# Interface swaps in a nanobody designed against a bacterial cyclase

Target, a bacterial cyclase: MPFVVRIEHSVPSFEKWKQAFDGDPADRKGSGVRRYQILRPQDDPNYVMIDLEFDTAGDAERFLRALERIWSGAGKAFMHNARARVAARVEAKEL

Starting nanobody (VHH), numbered sequentially along the chain: QVQLQESGGGLVQAGGSLRLSCAKSGRGFRIRIMGWFRQAPGKEREFVAAINWRNGFTNYADSVKGRFTILRDKGMNTAYLQMNSLEPEDTAVYYCAALARNKETGEFEEFWGQGTQVTVSS

Predicted starting complex, target first:
């Protein structure tokens, strides 16, 4: 069953945040991310929601630990109030 | 086994410049981010600047924007902090920090230098 790291946080500047995100400090491909999406709420453009997909829970958990180190250290300048959790995908269907 | 060695600190008059260097030595880790933090006496350690190792994107604390520049040399595994227009309020111990990934395990670790003193006199 695929696993997802789901992340949400404020972005005082989406453009600056996106440049930092594109630098890929946690090495998404090398950490096992298969694909990801970035969403912005239509009613709050200074907020982001990110889903990152993994094949295993272990890879998802390691990636989340890497993000937490980034958030608590050198990455503090890029994001505020980050919340994240590992979730198992229960269902995904095309209609 | 990874070490960060800072150099370039010292005493300088207000308005002057200094350039700090931080070299990573040791094997087994690949740098992802390097940056600088500083701590003045009686204050909490604060962020100064960081650079993304792969794409060179930089970020700065508001208090140093326009005066400090962080640079990297990927071949030398070295980050630099060019500090211009120094003010007495910049007086602090400056610490280099790196987030790096273990090449064998994939785990990330944070490494810190021992710090270098920068003193800016009036």
């Amino acid at each position: 069953m695929p696993f997802v790291v789901r992340i949400e946080h404020s972005v005082p500047s989406f453009e600056k945040w996106k440049q930092a995100f594109d630098g890929d400090p946690a090495d998404r491909k090398g950490s096992g991310v298969r694909r990801y999406q970035i969403l912005r709420p239509q009613d709050d453009p200074n907020y982001v929601m990110i889903d990152l997909e993994f094949d295993t829970a272990g890879d998802a958990e390691r990636f989340l630990r890497a993000l937490e180190r980034i958030w608590s250290g050198a990455g503090k300048a890029f994001m505020h109030n980050a919340r994240a959790r590992v979730a198992a995908r229960v269902e995904a269907k095309e209609l | 086994q990874v070490q960060l060695q800072e150099s370039g600190g010292g005493l300088v008059q207000a308005g002057g410049s200094l350039r700090l260097s931080c070299a990573k030595s040791g094997r087994g880790f690949r740098i992802r981010i390097m940056g600088w933090f500083r701590q003045a006496p009686g204050k909490e350690r604060e962020f100064v600047a960081a650079i993304n190792w792969r794409n060179g994107f930089t970020n700065y604390a508001d208090s140093v924007k326009g005066r400090f520049t962080i640079l990297r040399d990927k071949g030398m595994n070295t980050a630099y902090l060019q500090m211009n227009s120094l003010e007495p309020e910049d007086t602090a111990v400056y610490y280099c920090a790196a987030l790096a990934r273990n090449k064998e395990t994939g785990e990330f670790e944070e490494f810190w230098g021992q710090g270098t003193q920068v003193t800016v006199s009036s």

All structures and binding changes described here were predicted by a computational model, and none was measured.

## CDR3 and CDR2

The first variant, E107K+E109D, changed two acidic CDR3 residues. Binder E107 had rested against target R62 and formed a salt bridge with target R65, whereas binder E109 had no lasting contact. Binding was expected to decrease relative to the starting sequence, which remained the working design. The variant could not be placed reliably on the target. A lysine facing arginines may have turned attraction into repulsion.

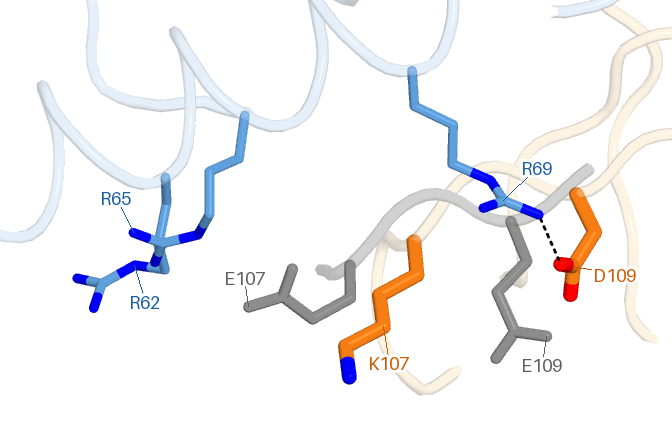
E107K+E109D near target R62, R65 and R69, with old side chains in gray, new ones in orange and target residues in blue. These views use one predicted model apiece and draw its polar contacts as dashes; the text goes by what most predictions agree on, which may be fewer bonds.

E107F+F108L replaced the same glutamate along with binder F108, which had packed against target A26 and A66 and made a backbone hydrogen bond to target R69. Judged against the working design, the predicted hold was looser. No dependable pose emerged, but phenylalanine could not have kept the salt bridge, and leucine may have fitted the alanine surface less well.

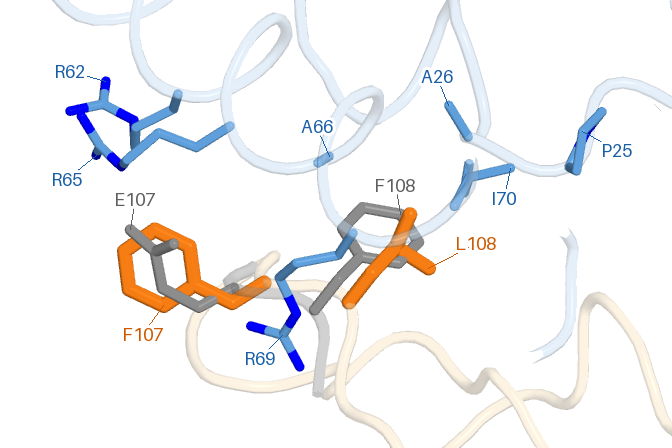
E107F+F108L among target A26, R62, R65, A66 and R69.

R54K+R101Y exchanged two binder arginines. R54 in CDR2 had hydrogen-bonded to the backbone of target D22, while R101 in CDR3 had formed a salt bridge with target D27 and bonded to the backbone of target G30. With these swaps, modelled binding weakened sharply. The new contacts were uncertain, although losing the positive charge opposite target D27 was a plausible cost.

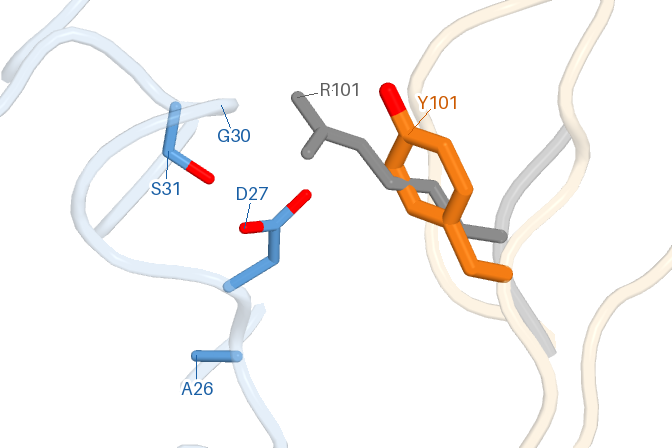
R101Y beside target A26, D27, G30 and S31.

In N52S+E107Y, binder N52 in CDR2 had lain against target G23 and bonded to its backbone, and binder E107 had engaged target R62 and R65. Versus the working design, this variant was predicted to bind far worse. Its placement was unresolved. Serine may have been too short to fill the asparagine's place, and tyrosine offered the arginines no opposite charge.

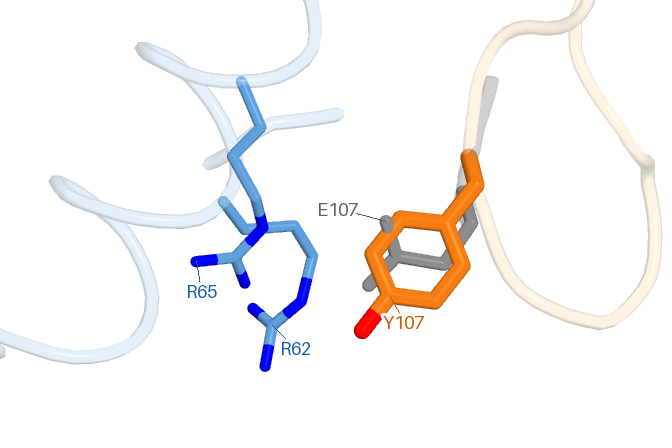
E107Y beside target R62 and R65.

F57E+F108G altered an aromatic residue in each loop. Binder F57 had covered target K16, Q19, A20 and F78, and binder F108 had lain on target A26 and A66. Binding was expected to fall steeply, and the starting sequence was again retained. No reliable complex was obtained. Removing both rings probably sacrificed buried nonpolar surface, and glycine may also have loosened CDR3.

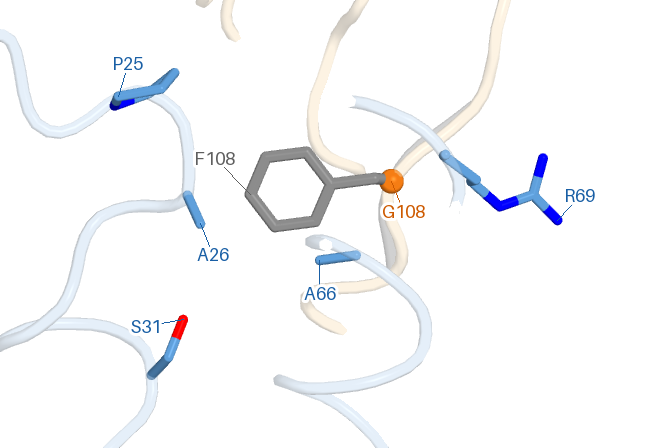
F108G laid onto the earlier design's pose, with target P25, A26, S31, A66 and R69.

## CDR1 and the neighbouring loops

R32K+L99S paired a CDR1 swap with one in CDR3. Binder R32 had packed against target P25 and D27 and bonded to the backbone of target D24 and P25, while binder L99 had touched target I70. The predicted hold was firmer than that of the working design, and both swaps were carried forward.

Binder K32 formed a salt bridge with target D27, and binder S99 only grazed target I70, A74 and G75. Binder I33 and A50 gained packing against target F78, and binder N59 bonded to the backbone of target A77, although binder E107 lost its packing on target R62. The smaller residue at 99 may have let this target helix settle closer, but its effect could not be separated from that of the new salt bridge.

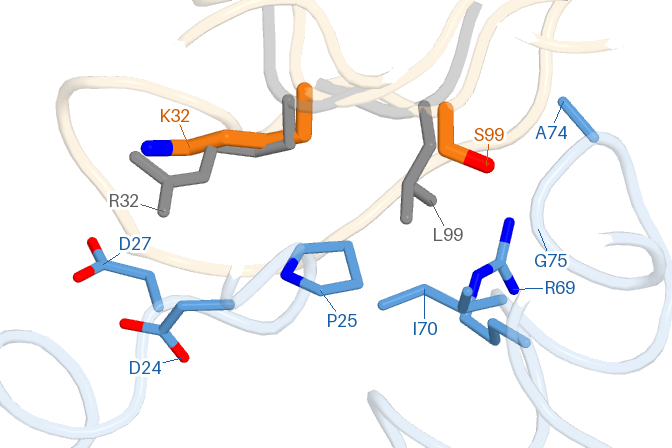
R32K+L99S with target D24, P25, D27, I70, A74 and G75.

K32Q+R54S+F108W spanned all three loops. Binder K32 had paired with target D27, binder R54 had by now bonded to the backbone of target G23, and binder F108 had covered target A26, A66 and I70. With these swaps, computed binding weakened. Binder Q32 and S54 merely brushed target P25 and G23, respectively, and binder E110 lost its bond to the backbone of target A74. Because tryptophan kept the phenylalanine's contacts, the missing polar interactions seemed the likelier cause.

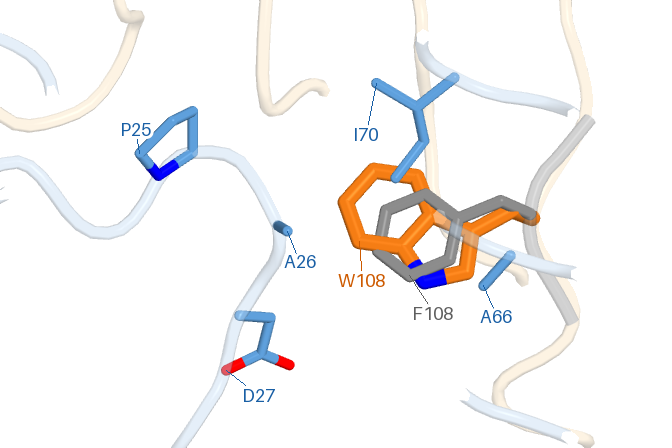
F108W with target P25, A26, D27, A66 and I70.

## Along CDR2

A50R+R54K changed binder A50, which had packed against target F78, and binder R54, which had bonded to the backbone of target G23. Versus the working design, the variant was modelled as binding much worse. It had no trustworthy pose. A long, charged arginine probably fitted poorly where a methyl group had met an aromatic ring.

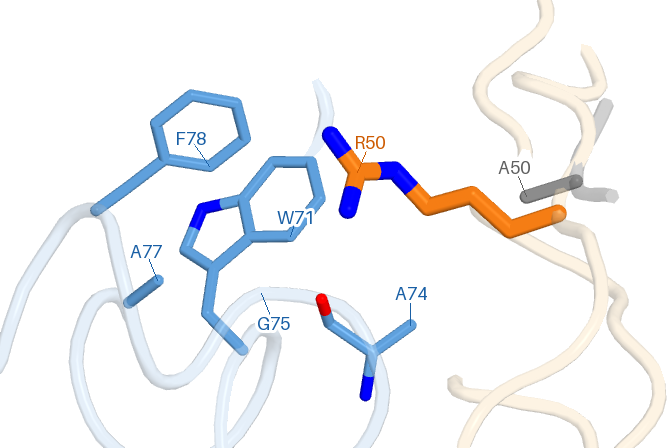
A50R near target W71, A74, G75, A77 and F78.

I51R+N55R placed arginines at two lightly engaged positions: binder I51 had skimmed target F78, and binder N55 had skimmed target D22 and G23. Binding was expected to decrease greatly relative to the working design. The pose was uncertain, and the faint original contacts did not explain so large a loss. Position 51 usually points into a nanobody's core, so a charge there may have disturbed the loop's support.

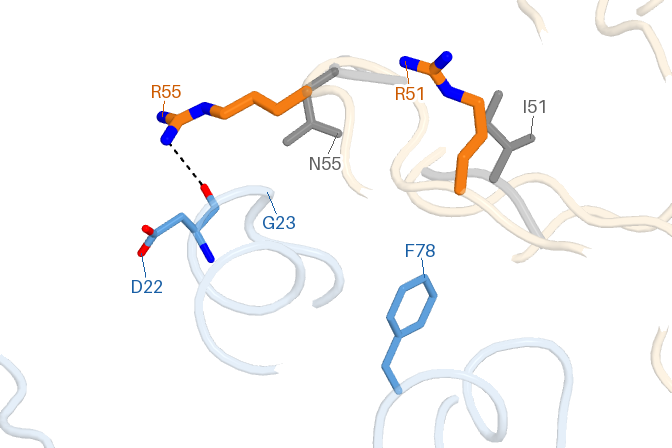
I51R+N55R with target D22, G23 and F78.

## Along CDR3

E107W+F108I replaced binder E107, by then only in glancing contact with target R62, and binder F108, which had lain across target A26, A66 and I70. Judged against the working design, the predicted hold was far looser. New contacts could not be assigned with confidence. A bulky tryptophan next to a β-branched isoleucine may have distorted the stretch of backbone that bonded to target R69.

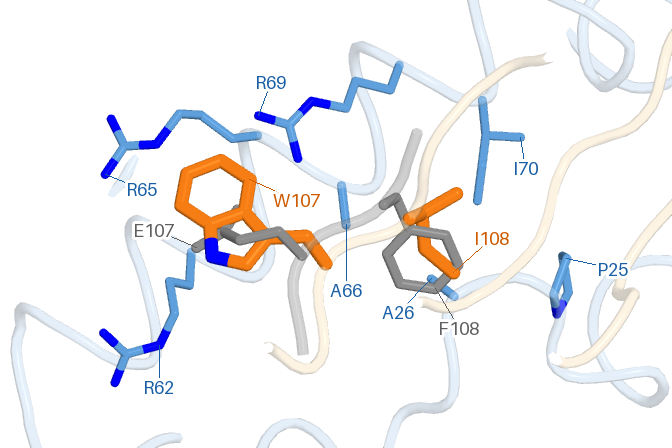
E107W+F108I among target A26, R62, A66, R69 and I70.

R101H+E109R altered binder R101, a salt-bridge partner of target D27, and binder E109, which had just reached target R69. With this pair, predicted binding weakened severely. No settled pose was found. Both swaps looked electrostatically unfavorable, since histidine is mostly neutral and the new arginine would have stood near a like charge.

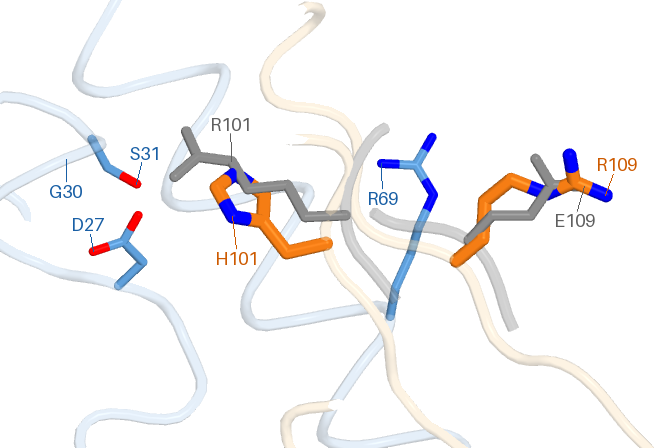
R101H+E109R with target D27, G30, S31 and R69.

E109A+E110V made two adjacent glutamates nonpolar. Binder E109 had little contact, but binder E110 had packed against target R69 and G73 and bonded to the backbone of target A74. Versus the working design, the variant was predicted to bind far worse. Its geometry remained unclear. Valine lacks a hydrogen-bonding side chain, and removing both negative charges near target R69 may have added to the cost.

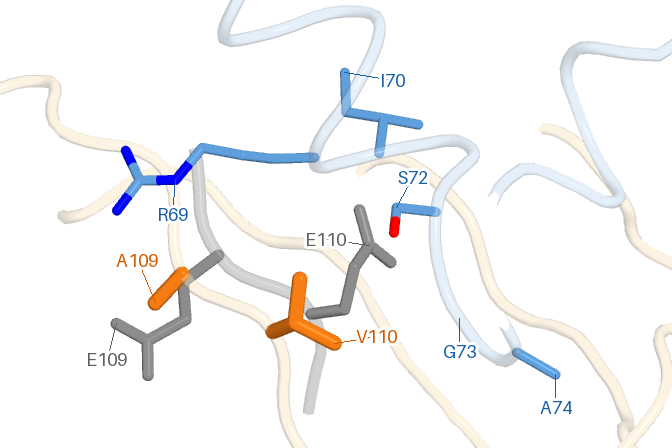
E109A+E110V beside target R69, I70, S72, G73 and A74.

A97T+S99K enlarged two small residues. Binder A97 had grazed target A74, and binder S99 had grazed target I70, A74 and G75. Binding was expected to drop far below that of the working design.

Binder T97 remained marginal, while binder K99 packed against target R69 and hydrogen-bonded to target R69 and S72. Binder N59 also gained packing on target A77. However, binder I33 lost its packing on target A74, as did binder E110 on target R69 and G73. The lysine may have made its contacts at the expense of more useful ones nearby.

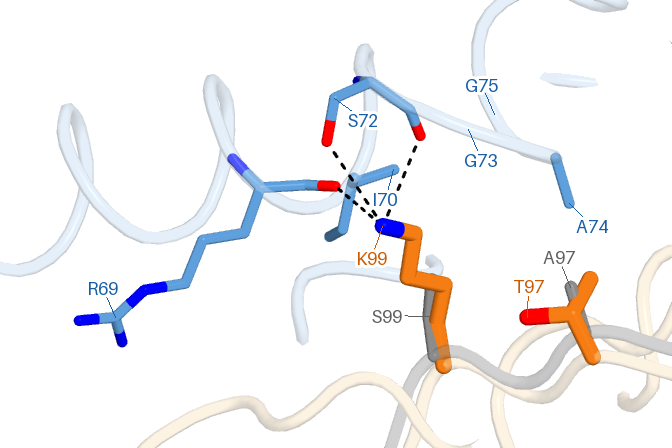
A97T+S99K with target R69, I70, S72, G73, A74 and G75.

## The loops facing target G23 and D27

N55R+R101K changed binder N55, at the edge of target D22 and G23, and binder R101, which had paired with target D27. The modelled hold was much looser than that of the working design. The complex could not be defined reliably. Lysine kept the charge but may have lacked arginine's reach and hydrogen-bonding geometry. Alternatively, N55R, also present in an earlier poorly ranked variant, may have been responsible.

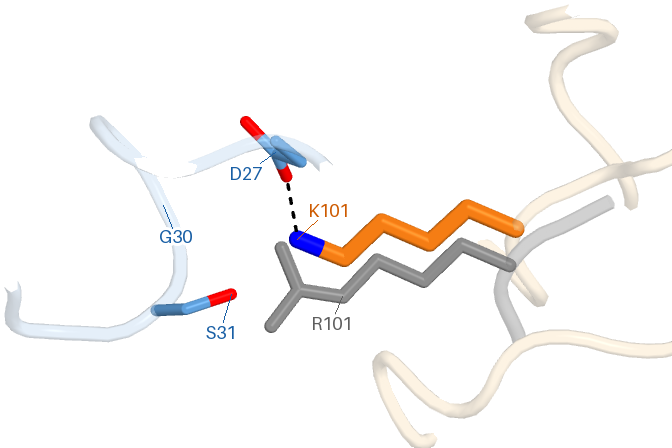
R101K beside target D27, G30 and S31.

N52M+R54N replaced two CDR2 residues that had each bonded to the backbone of target G23, with binder N52 also packing against it. With these swaps, predicted binding improved greatly, and the variant became the working design.

Binder N54 kept the backbone bond with a shorter, neutral side chain, while binder M52 reached target A20, P25 and F78. Flexible, nonpolar methionine probably filled a hydrophobic patch that asparagine had left unused, although neither swap was tested alone.

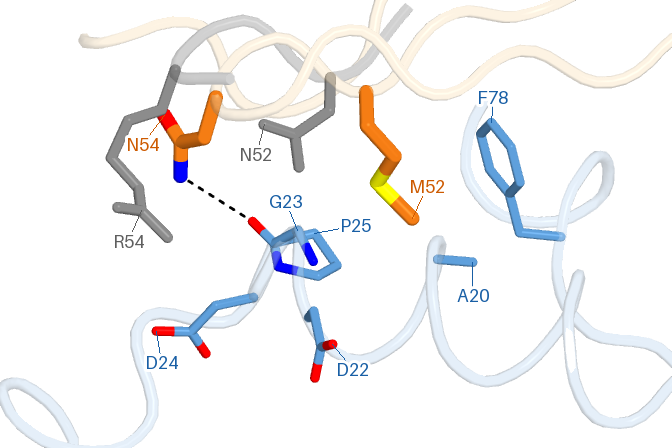
N52M+R54N with target A20, G23, P25 and F78.

## The loops facing target R62 to F78

A98I+G106K+F108P lay entirely in CDR3. Binder A98 had brushed target A74, and binder G106 had no persistent contact. Binder F108 had covered target P25, A26, A66 and I70 and made a backbone bond to target R69. Versus the working design, the variant was predicted to bind better, and all three swaps were kept.

Binder P108 retained that bond and packed against target A66, R69 and I70, whereas binder I98 and K106 hardly met the target. Binder E107 regained packing on target R62, binder R101 bonded to the backbone of target A26, and binder M52 took over from binder N55 in packing against target G23. Proline may have stiffened the loop in a suitable shape, though the other swaps could have contributed indirectly.

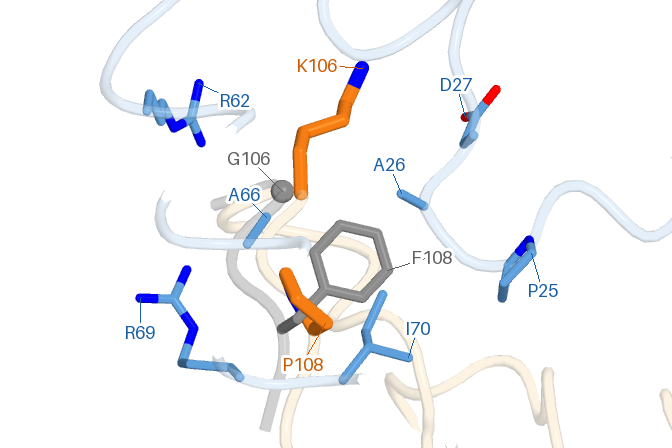
G106K+F108P with target P25, A26, R62, A66, R69 and I70.

In M52L+F57Y+S99D, binder M52 had contacted target A20, G23, P25 and F78, and binder F57 had covered target K16, Q19, A20 and F78. Binder S99 had skimmed target I70 and A74. Binding was expected to decrease sharply relative to the working design.

Leucine lost the packing on target G23, and tyrosine traded packing on target K16 for a bond to its backbone. Binder R30 and K32 gained contacts with target D27, but binder F37, P108 and E110 lost packing on target K76, I70 and R69, respectively. Burying an aspartate beside nonpolar residues was one plausible penalty.

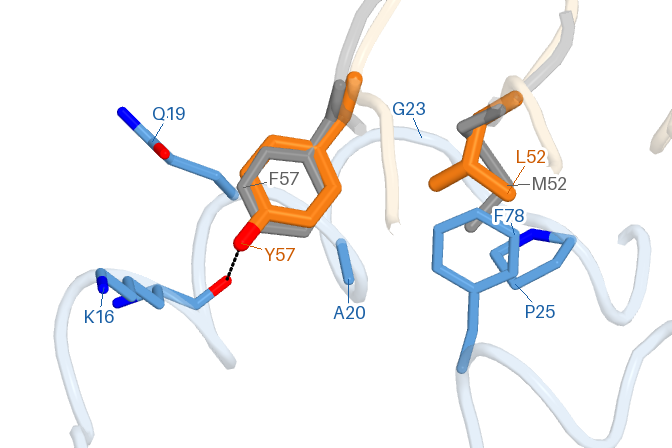
M52L+F57Y with target K16, Q19, A20, G23, P25 and F78.

E107D+P108Y+E110W altered three binder residues around target R69. E107 had formed salt bridges with target R62 and R69, P108 had lain on target A66, R69 and I70, and E110 had engaged target R69, G73 and A74. Judged against the working design, the computed hold was far looser.

Binder D107 paired only with target R69. Binder Y108 reached target P25 and A26 but lacked the backbone bond to target R69, while binder W110 bonded to that residue's backbone and covered target G73 and A74. Binder I33, F37 and R101 each lost contact area or bonding. The shorter acid and two large rings may have shifted the loop's seating.

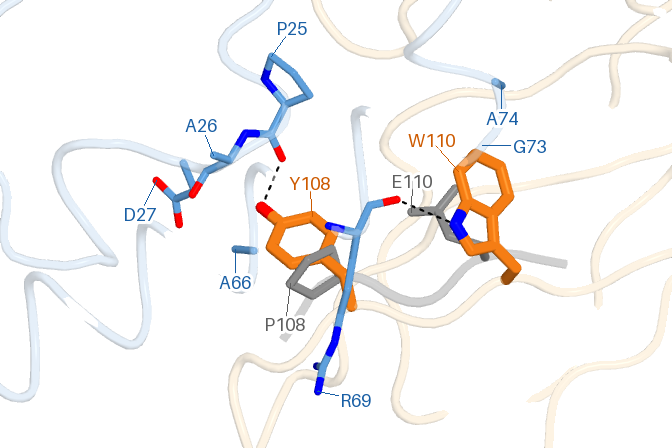
P108Y+E110W with target P25, A26, A66, R69, G73 and A74.

I33Y+I98T exchanged two binder isoleucines. I33 in CDR1 had packed against target P25, A74 and F78, and I98 had only grazed target A74. With these swaps, predicted binding weakened greatly.

Binder Y33 kept those partners and added packing and a backbone bond at target G75, while binder T98 had no stable contact. Binder R30 and K32 gained contacts with target D27, but binder F37, R101 and E107 lost interactions with target K76, A26 and R62, respectively. Tyrosine may have been too bulky for this central site, or threonine may have supported CDR3 less well.

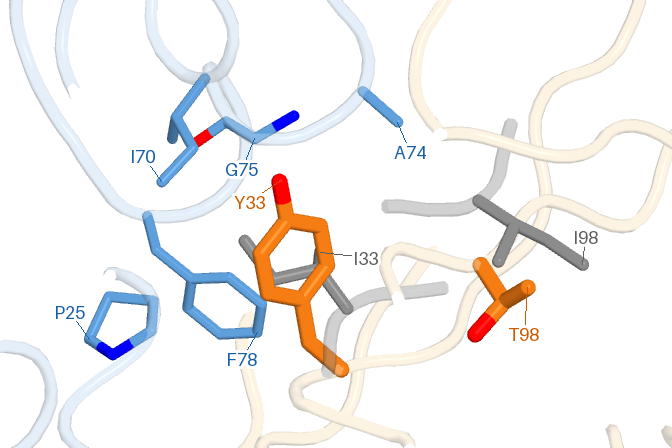
I33Y+I98T with target P25, I70, A74, G75 and F78.

## The whole interface

The best design carried R32K+N52M+R54N+A98I+L99S+G106K+F108P. It was predicted to bind far better than the starting nanobody, and its interface was modelled with confidence.

Final sequence: QVQLQESGGGLVQAGGSLRLSCAKSGRGFRIKIMGWFRQAPGKEREFVAAIMWNNGFTNYADSVKGRFTILRDKGMNTAYLQMNSLEPEDTAVYYCAISARNKETKEPEEFWGQGTQVTVSS

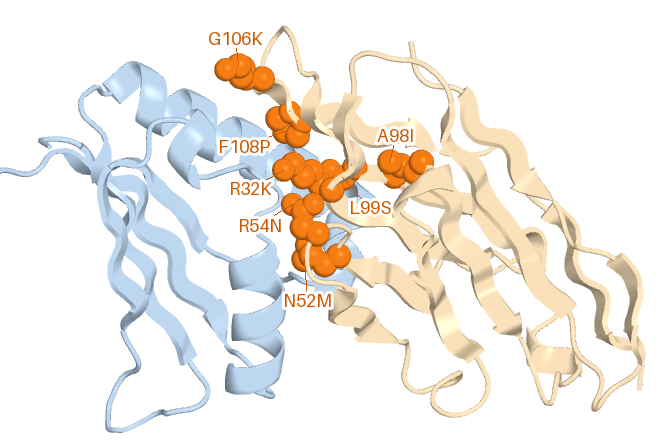
The final complex, with the target in pale blue, the binder in pale orange and side chains that differ from the start as orange spheres.

Because swaps always came in groups, preferences at single positions remained inferences. The predictions favored a closely fitted nonpolar centre, with binder I33, A50, M52 and F57 around target F78 and extending to target A20 and P25. The binder's framework aromatics F37, F47 and W112 continued this surface along target G73 to A77, and binder asparagines N55 and N59 bonded to the target backbone.

Around that centre, the predictions favored complementary charges: arginine at binder 101 for target D27, and glutamate at binder 107 for target R62 and R69. The preferred CDR3 also had a small, neutral residue at 99, proline at 108 with its backbone bond to target R69, and glutamate at 110 bonded to the backbone of target A74.

The predictions disfavored variants that put charge at binder 50, 51, 55, 57 or 99, added bulk at 33, or replaced binder R101, E107 or E110. They also went against larger side chains whose new contacts came with a loss of established packing nearby.